Side-chain swaps in a minibinder against a bacterial O-methyltransferase

This site on a bacterial O-methyltransferase poses a problem of mixed chemistry. Its helices and strands expose methionine, leucine and aromatic side chains, with arginines and a glutamate around them, so a binder has to cover nonpolar surface while accommodating charge. All structures and binding outcomes described here came from computation, and none was measured.

Target sequence: MTLLSHPIVATLLDRLYGEADALMPATRAVFAGVPEAEQDRLMRSKADYRDLYGRLKDMPLPVSRETGALLYMLARGSRAQTIVEFGTSFGLSTLHLAAALRDNGGGRLITSEFEATKVARAQANLAAAGLADLVEFREGDALQTLRADLPPVIDLVLLDGAKGLYADVLDLLESRLRPGAYVVADNADYSPDYLARVRSPERGYLSVPFGGDVELSMRLG

Starting binder, 84 residues: MRITREELRELFRGVDGEKFAKNVQAYELRILAFAENAAPRPDAEEILEDDLEILSALLELGGMDPEEIERRIDEIRRTLRENR

Predicted starting complex, target first:
Amino acid sequence: MTLLSHPIVATLLDRLYGEADALMPATRAVFAGVPEAEQDRLMRSKADYRDLYGRLKDMPLPVSRETGALLYMLARGSRAQTIVEFGTSFGLSTLHLAAALRDNGGGRLITSEFEATKVARAQANLAAAGLADLVEFREGDALQTLRADLPPVIDLVLLDGAKGLYADVLDLLESRLRPGAYVVADNADYSPDYLARVRSPERGYLSVPFGGDVELSMRLG
Amino acid sequence: MRITREELRELFRGVDGEKFAKNVQAYELRILAFAENAAPRPDAEEILEDDLEILSALLELGGMDPEEIERRIDEIRRTLRENR
């Protein structure tokens, strides 16, 4: 039995996804009255992303259930021991990744989140699942929190924070990606410079789309 | 330690398996790249068998013909033997 199937973890995840689903009308309301082109600009922006995410600070914005399950399977199948996550939010993807690390026999997950209230919520959720010992939470701007004190080898990266920063965050991590390491980017269509990076074979990645807007990449070496 | 087909089905209950299977191509290519380029490790064979089990189950969830799944798995294994 996987840890994701354990009653405590499964019940917690069901509740958190149910709460996220219930907040979708409020999430859509944040964008009410904002033209679609302006929404797209804000999502892609490297400069204005903090204003947008400040408006979303109370919204969990999780990866889909399908993407969460995929993250667990990739971490298990690759025998991941070290994982870095950009964009903790309320910790739903963090729970999937930490569960995989526990089922692999241990490991380390470093997760970065800008909003202090989201960090506190995620810490509580990981503690409720008995997984907090595997997770190092880094509060603040990921371009600072993920700049130093990183493991020498990274097995899996999730990019799910501010979409315009994906290529910049990858630049901080890339030299530590082992051959065969996965990089998963949620909502990657908002980050064209990132897509160009990972879809160029000479840049050392094998990359394909997964699901609606997830980009799944593997480091070649 | 190995994930089972039953565990995978539980994780993907209610998911459009056909749509999901189309999105598994990167995992197939990762398995091949692992076999061709990864340095040998004490647990490399075990990792590969876990990856092949996951791939098989993902393709099954997408409704792919069992004979085609078997053929794809056999091709990956053959490539591994030929590259050793």

In the starting model, the binder's first and third helices lay against the target helix bearing A69, Y72 and M73, and its second helix reached the target's strand residues Y182, L206, V208 and F210. Each variant was made from the incumbent, the best design so far, and compared with it. All swaps were in the binder.

Variant 1. M1D, E7F and Y27L together came out far behind in the prediction. Binder M1 had made a backbone hydrogen bond to target R76, E7 had hydrogen-bonded to the target's N-terminal backbone, and Y27 had rested on target L74 and Y182. Phenylalanine cannot make glutamate's bond, and leucine offers less surface than tyrosine, but the variant could not be placed reliably and no one swap could be blamed. The starting design stayed.

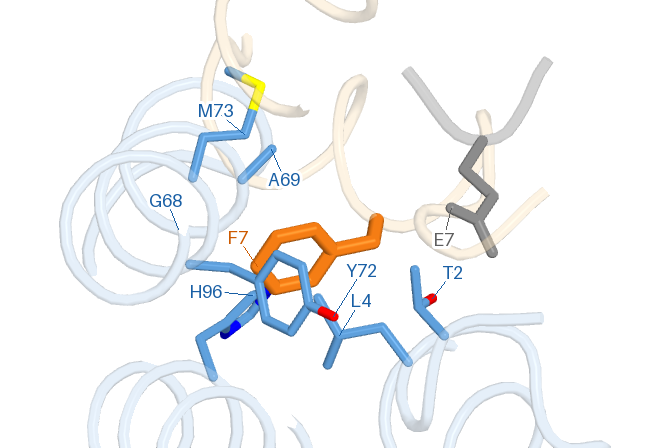
E7F laid onto the earlier pose near target T2, L4 and Y72, with the old side chain gray, the new one orange and target residues blue. Each close-up shows one of several predicted models, with close polar atoms joined by dashes; the discussion ignores those that don't recur across predictions.

Variant 2. With F12I alone, predicted affinity fell sharply, and the swap was dropped. The binder's phenylalanine had covered target A69 and M73, whereas the isoleucine variant had no dependable binding position. Both residues are nonpolar, so the ring's reach and flat face probably mattered.

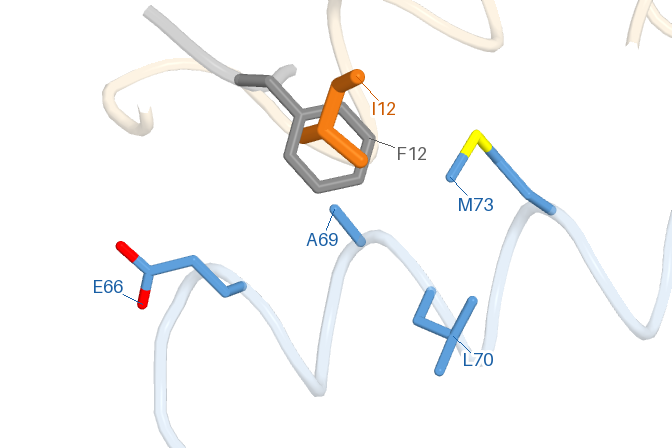
F12I laid onto the earlier pose, with target E66, A69, L70 and M73.

Variant 3. The combination of L11M, A26I and L29Y was predicted to impair binding severely and was discarded. Binder L11 had touched target L4 and Y72, A26 had faced target V208 and L216, and L29 had met target L206. Extra bulk on the second helix may have crowded the strands, though without a trustworthy model of the complex this remained a guess.

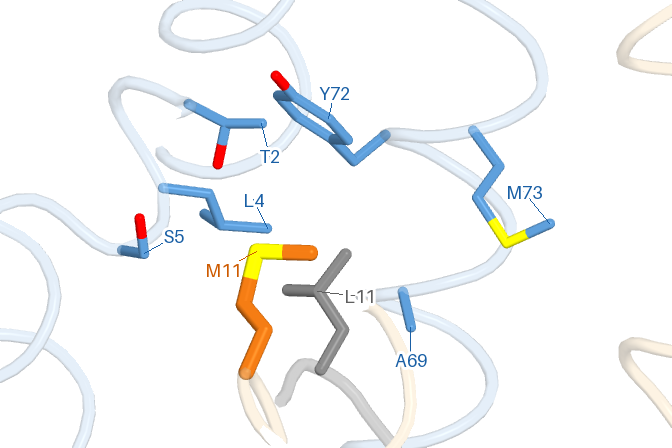
L11M with target T2, L4, A69, Y72 and M73.

Variant 4. M1Y, E7Y and Q25W were expected to reduce affinity greatly, and none was kept. Large rings replaced binder M1 and E7, both hydrogen-bonded to the target, and Q25, which had only grazed target V208. The resulting placement was too uncertain to show new contacts or separate the swaps.

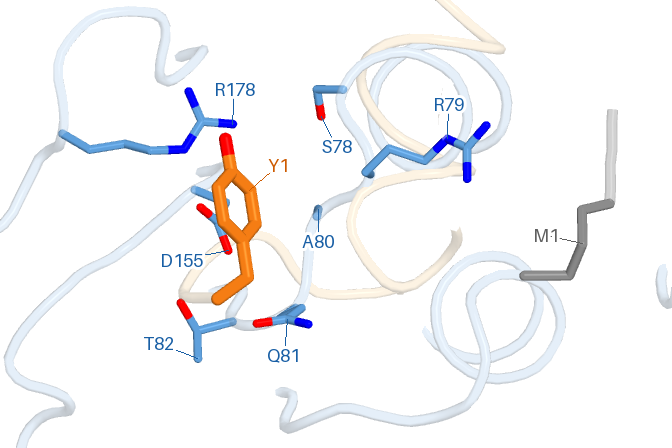
M1Y laid onto the earlier pose, near target S78, R79 and R178.

Variant 5. Under F12H, A26K and L58F, the modelled interface deteriorated badly, leaving the incumbent in place. Binder F12 and L58 had both leaned on target M73, and A26 on target V208 and L216. A polar ring at 12 and a charge at 26 plausibly suited those nonpolar partners poorly, but no reliable arrangement emerged to test that reading.

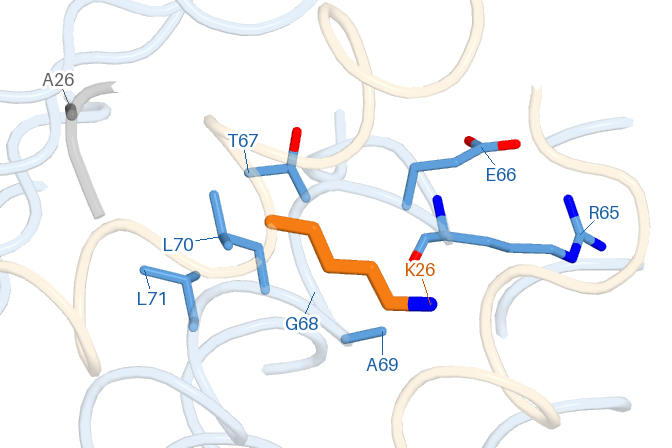
A26K laid onto the earlier pose, with target residues R65 to L71.

Variant 6. F20Y came out far ahead in the prediction and became the incumbent. Binder F20 had sat against target M73 and F210. Tyrosine kept both contacts, reached target E66 and L70, and hydrogen-bonded to their backbone. The added hydroxyl apparently supplied a polar anchor without sacrificing the ring's packing. Elsewhere, binder E7 gained a salt bridge to target R76, and E10 a hydrogen bond to target S5.

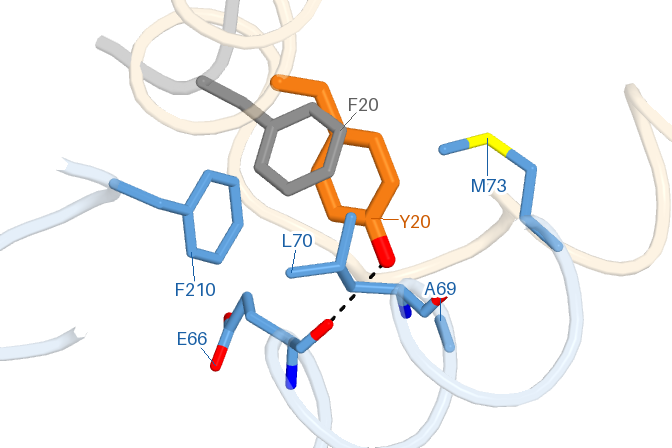
F20Y with target E66, L70, M73 and F210.

Variant 7. A38F lowered predicted affinity steeply and was set aside. This binder loop alanine had made no consistent contact with the target, yet the phenylalanine variant could not be docked with any certainty. The contacts did not explain the result, although the ring may have disturbed the binder's own loop.

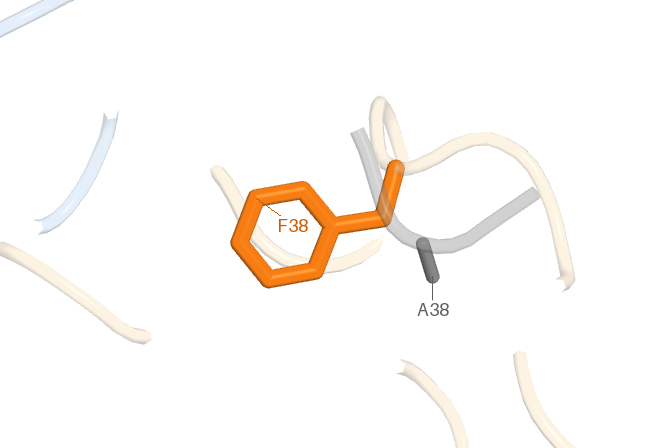
A38F laid onto the earlier pose, with no target residue near enough to draw.

Variant 8. With L29F, R30L and E46M, the modelled interface improved greatly, and all three were carried forward. Binder R30 had lain on target S78, Y182 and M218. As the binder shifted, L30 settled against target L206, S207, V208, L216 and M218, and position 29 moved from target L206 to V208. M46 gave up the glutamate's salt bridge to target R79 and found no regular partner, while binder Y20 lost its hydrogen bonds to the target backbone. Better nonpolar coverage of the strands probably outweighed these losses, but the credit belonged to the set.

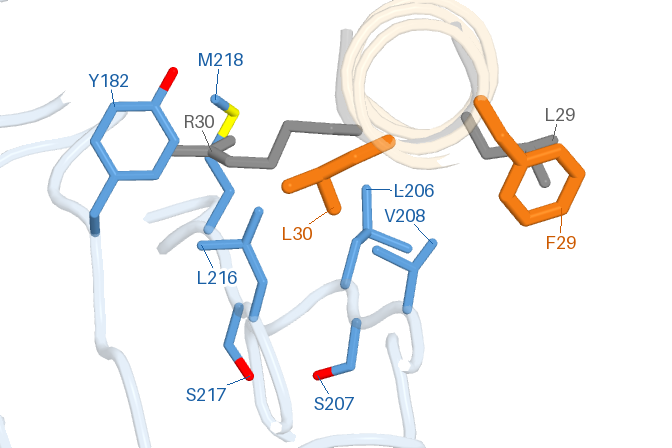
R30L and L29F, with the old binder laid onto the new pose, near target L206, V208, L216 and M218.

Variant 9. M1Y, now on its own, was predicted to impair binding heavily and was not retained. Binder M1 had hydrogen-bonded to target R76 through its backbone, and the tyrosine variant gave no credible complex. Tyrosine has the same backbone, so that contact did not account for the loss.

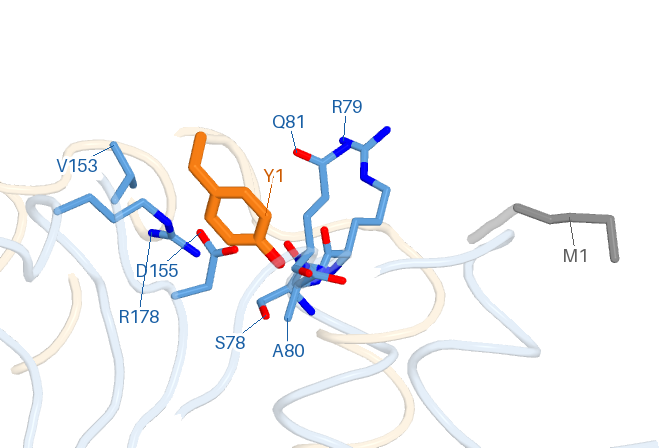
M1Y laid onto the earlier pose, beside target S78, R79 and R178.

Variant 10. Predicted affinity fell a long way with E7D, L30I and A33I, so the incumbent stood. Binder E7 had formed a salt bridge with target R76, L30 had nestled among the target's strands, and A33 had touched target L206. Aspartate has a shorter reach, and isoleucine branches close to the backbone, where it can crowd a tight interface. Either could have hurt, but the variant's position was unresolved.

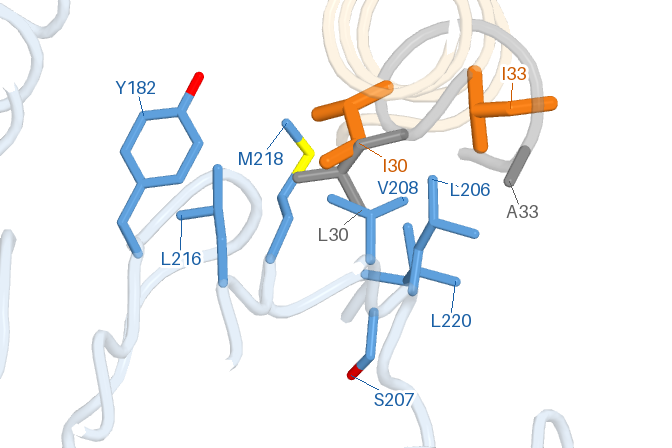
L30I and A33I with target Y182, L206, V208, L216 and M218.

Variant 11. V15F, K19E and N23A finished far behind in the prediction, and the set was dropped. Binder F15 gained contact with target E66 and A69, where valine had had no steady partner. However, K19's salt bridge to target E66 gave way to a pairing of like charges, and A23 lost the asparagine's hydrogen bond to E66, only brushing target M73 and F210. Repulsion was a plausible cause, though this variant did not isolate it.

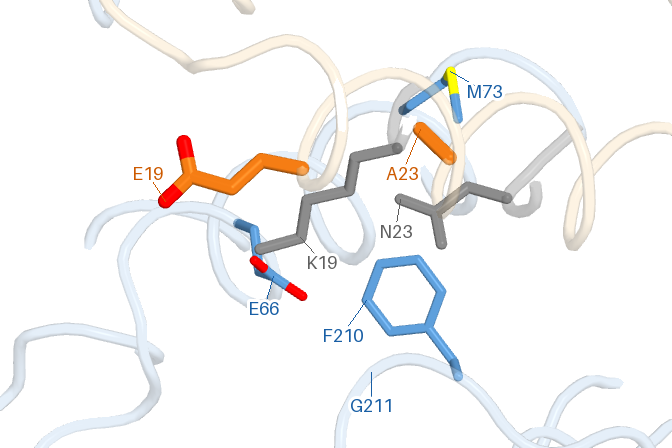
N23A and K19E with target E66, M73, F210 and G211.

Variant 12. K19E by itself was expected to reduce affinity sharply and was not adopted. The salt bridge disappeared, and the binder's new glutamate scarcely reached target E66. The binder also shifted, pulling L30 off target L206, S207 and V208. Charge reversal alone thus sufficed for a large predicted loss, suggesting that E66 tolerated an acidic neighbour poorly.

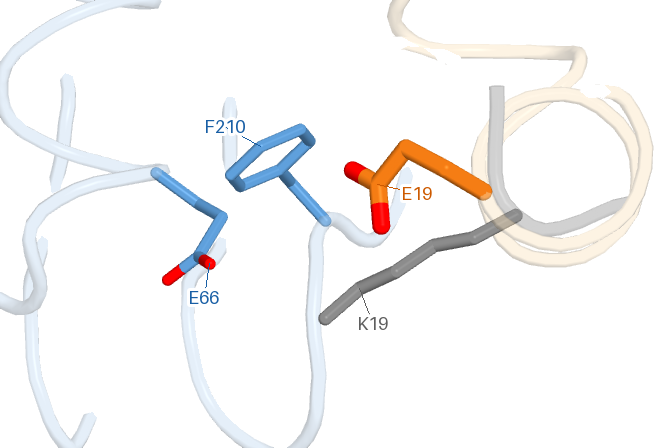
K19E with target E66 and F210.

Variant 13. The modelled interface deteriorated markedly with L58H, and leucine was kept. It had rested on target M73, whereas histidine held no lasting contact. The binder moved, and its L8 also left target M73, while L11 left target A69. A polar ring was probably a poor partner for the target's methionine.

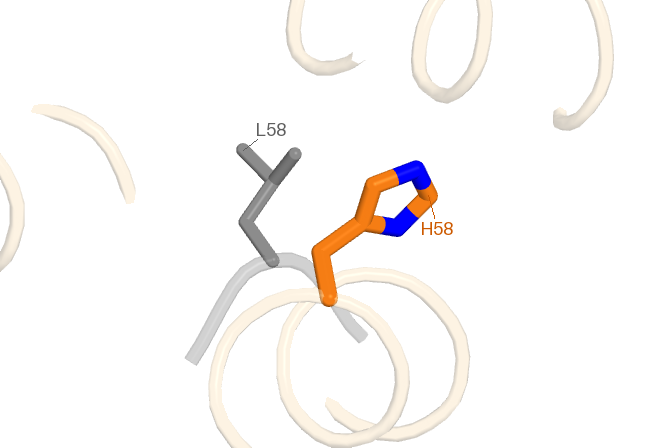
L58H, with the old binder laid onto the new pose and no target residue near enough to draw.

Variant 14. L11H was predicted to weaken binding greatly, and the incumbent was unchanged. Binder L11 had fitted against target A69, Y72 and M73, but with histidine the binder could not be positioned convincingly. The likely cost was burying polar ring nitrogens in a largely nonpolar patch.

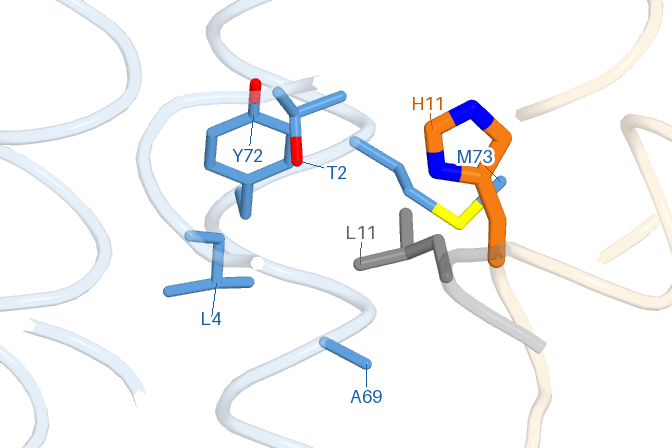
L11H with target L4, A69, Y72 and M73.

Variant 15. E10L, N37M and I47V together fell far behind in the prediction and were discarded. Binder L10 still touched target S5 but could not reproduce glutamate's hydrogen bonds to S5 and the backbone of target T2. Position 37 traded target L206 for a glancing contact with L220, and the shorter V47 lost target P179. The binder shifted, and its E7 lost the salt bridge to target R76. Any of these changes could have contributed.

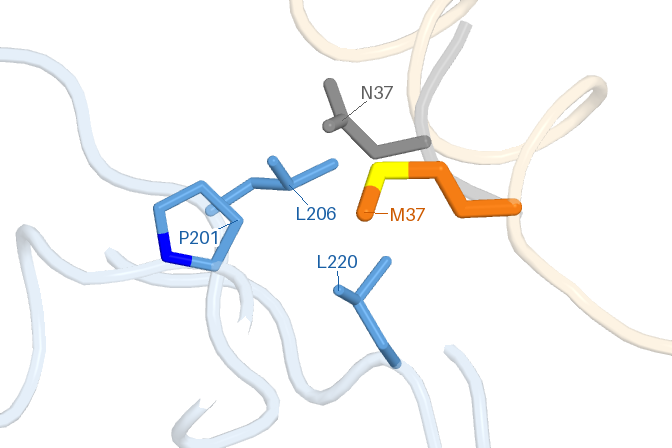
N37M with target P201, L206 and L220.

Variant 16. N23A alone was expected to enhance affinity, and it became the incumbent. Binder A23 kept the contact with target F210 but gave up the hydrogen bond to target E66. The binder shifted, and its E7 gained a hydrogen bond to the backbone of target T2. The smaller side chain may have let the helix settle more comfortably. In hindsight, variant 11's loss more likely came from the accompanying swaps, particularly K19E.

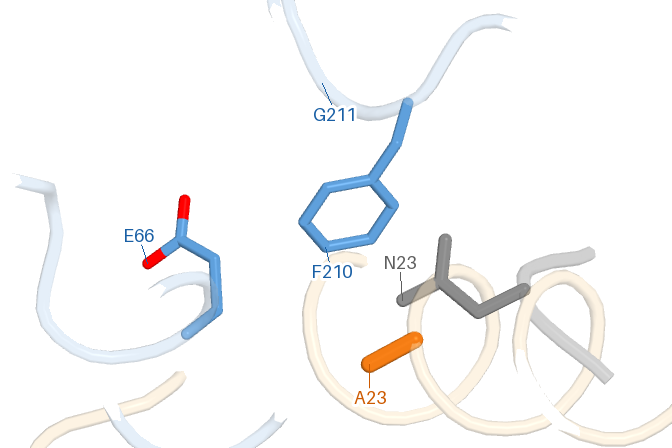
N23A with target E66, F210 and G211.

Variant 17. With K22F, predicted affinity dropped steeply, so lysine stayed. It had only skimmed target F210, and phenylalanine lay against target G211 instead. Binder R13 lost a salt bridge to target D14, while binder E7 regained one to target R76. These mixed changes did not clearly explain so large a loss.

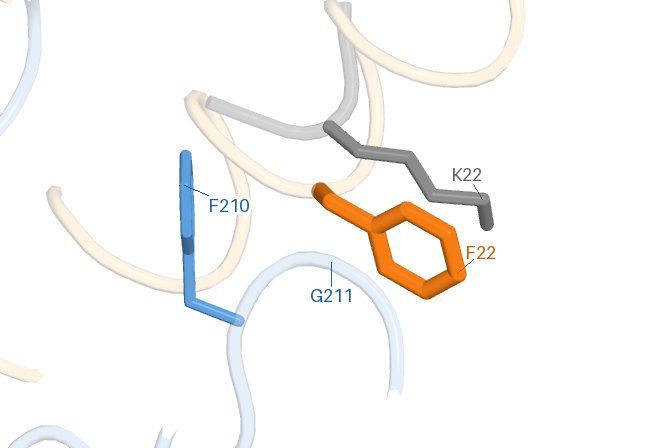
K22F with target F210 and G211.

The best design overall was variant 16, carrying F20Y, N23A, L29F, R30L and E46M. It came out far ahead of the start in the prediction, with a confidently modelled interface.

Final binder: MRITREELRELFRGVDGEKYAKAVQAYEFLILAFAENAAPRPDAEMILEDDLEILSALLELGGMDPEEIERRIDEIRRTLRENR

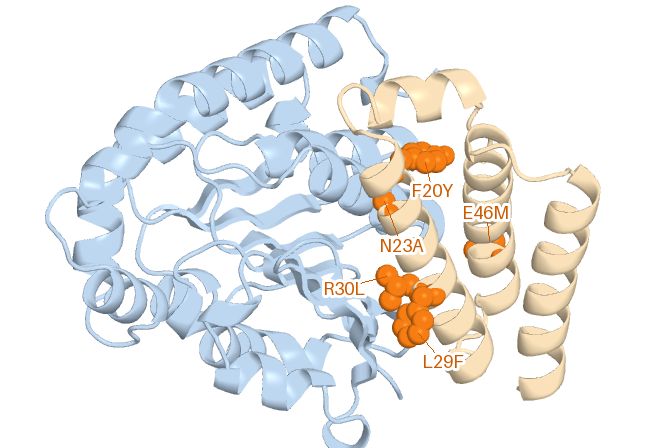
The whole final complex, with the target pale blue, the binder pale orange and side chains that differ from the start as orange spheres.

The predictions favored nonpolar coverage of two target surfaces. On the helix around target A69, Y72 and M73, they favored leucine at binder positions 11 and 58 and phenylalanine at 12, supported by Y27 and I54. On the strands, they favored alanine at binder position 23, beside target F210, and the jointly introduced F29 and L30, which covered target Y182, L206, V208 and L216 alongside binder A26, A33 and F34. Tyrosine was preferred to phenylalanine at binder position 20, although its hydrogen bonds did not survive later swaps.

At the rim, the favored design kept binder K19 beside target E66, paired binder R13 with target D14 and binder D50 with target R79, and hydrogen-bonded binder E7 to the target's N-terminal backbone. The predictions disfavored glutamate at binder position 19, histidine at 11 or 58, isoleucine at 12, and the aromatic rings tried at 1, 22 and 38. They favored side chains matched to the local shape and charge, even when that cost a hydrogen bond.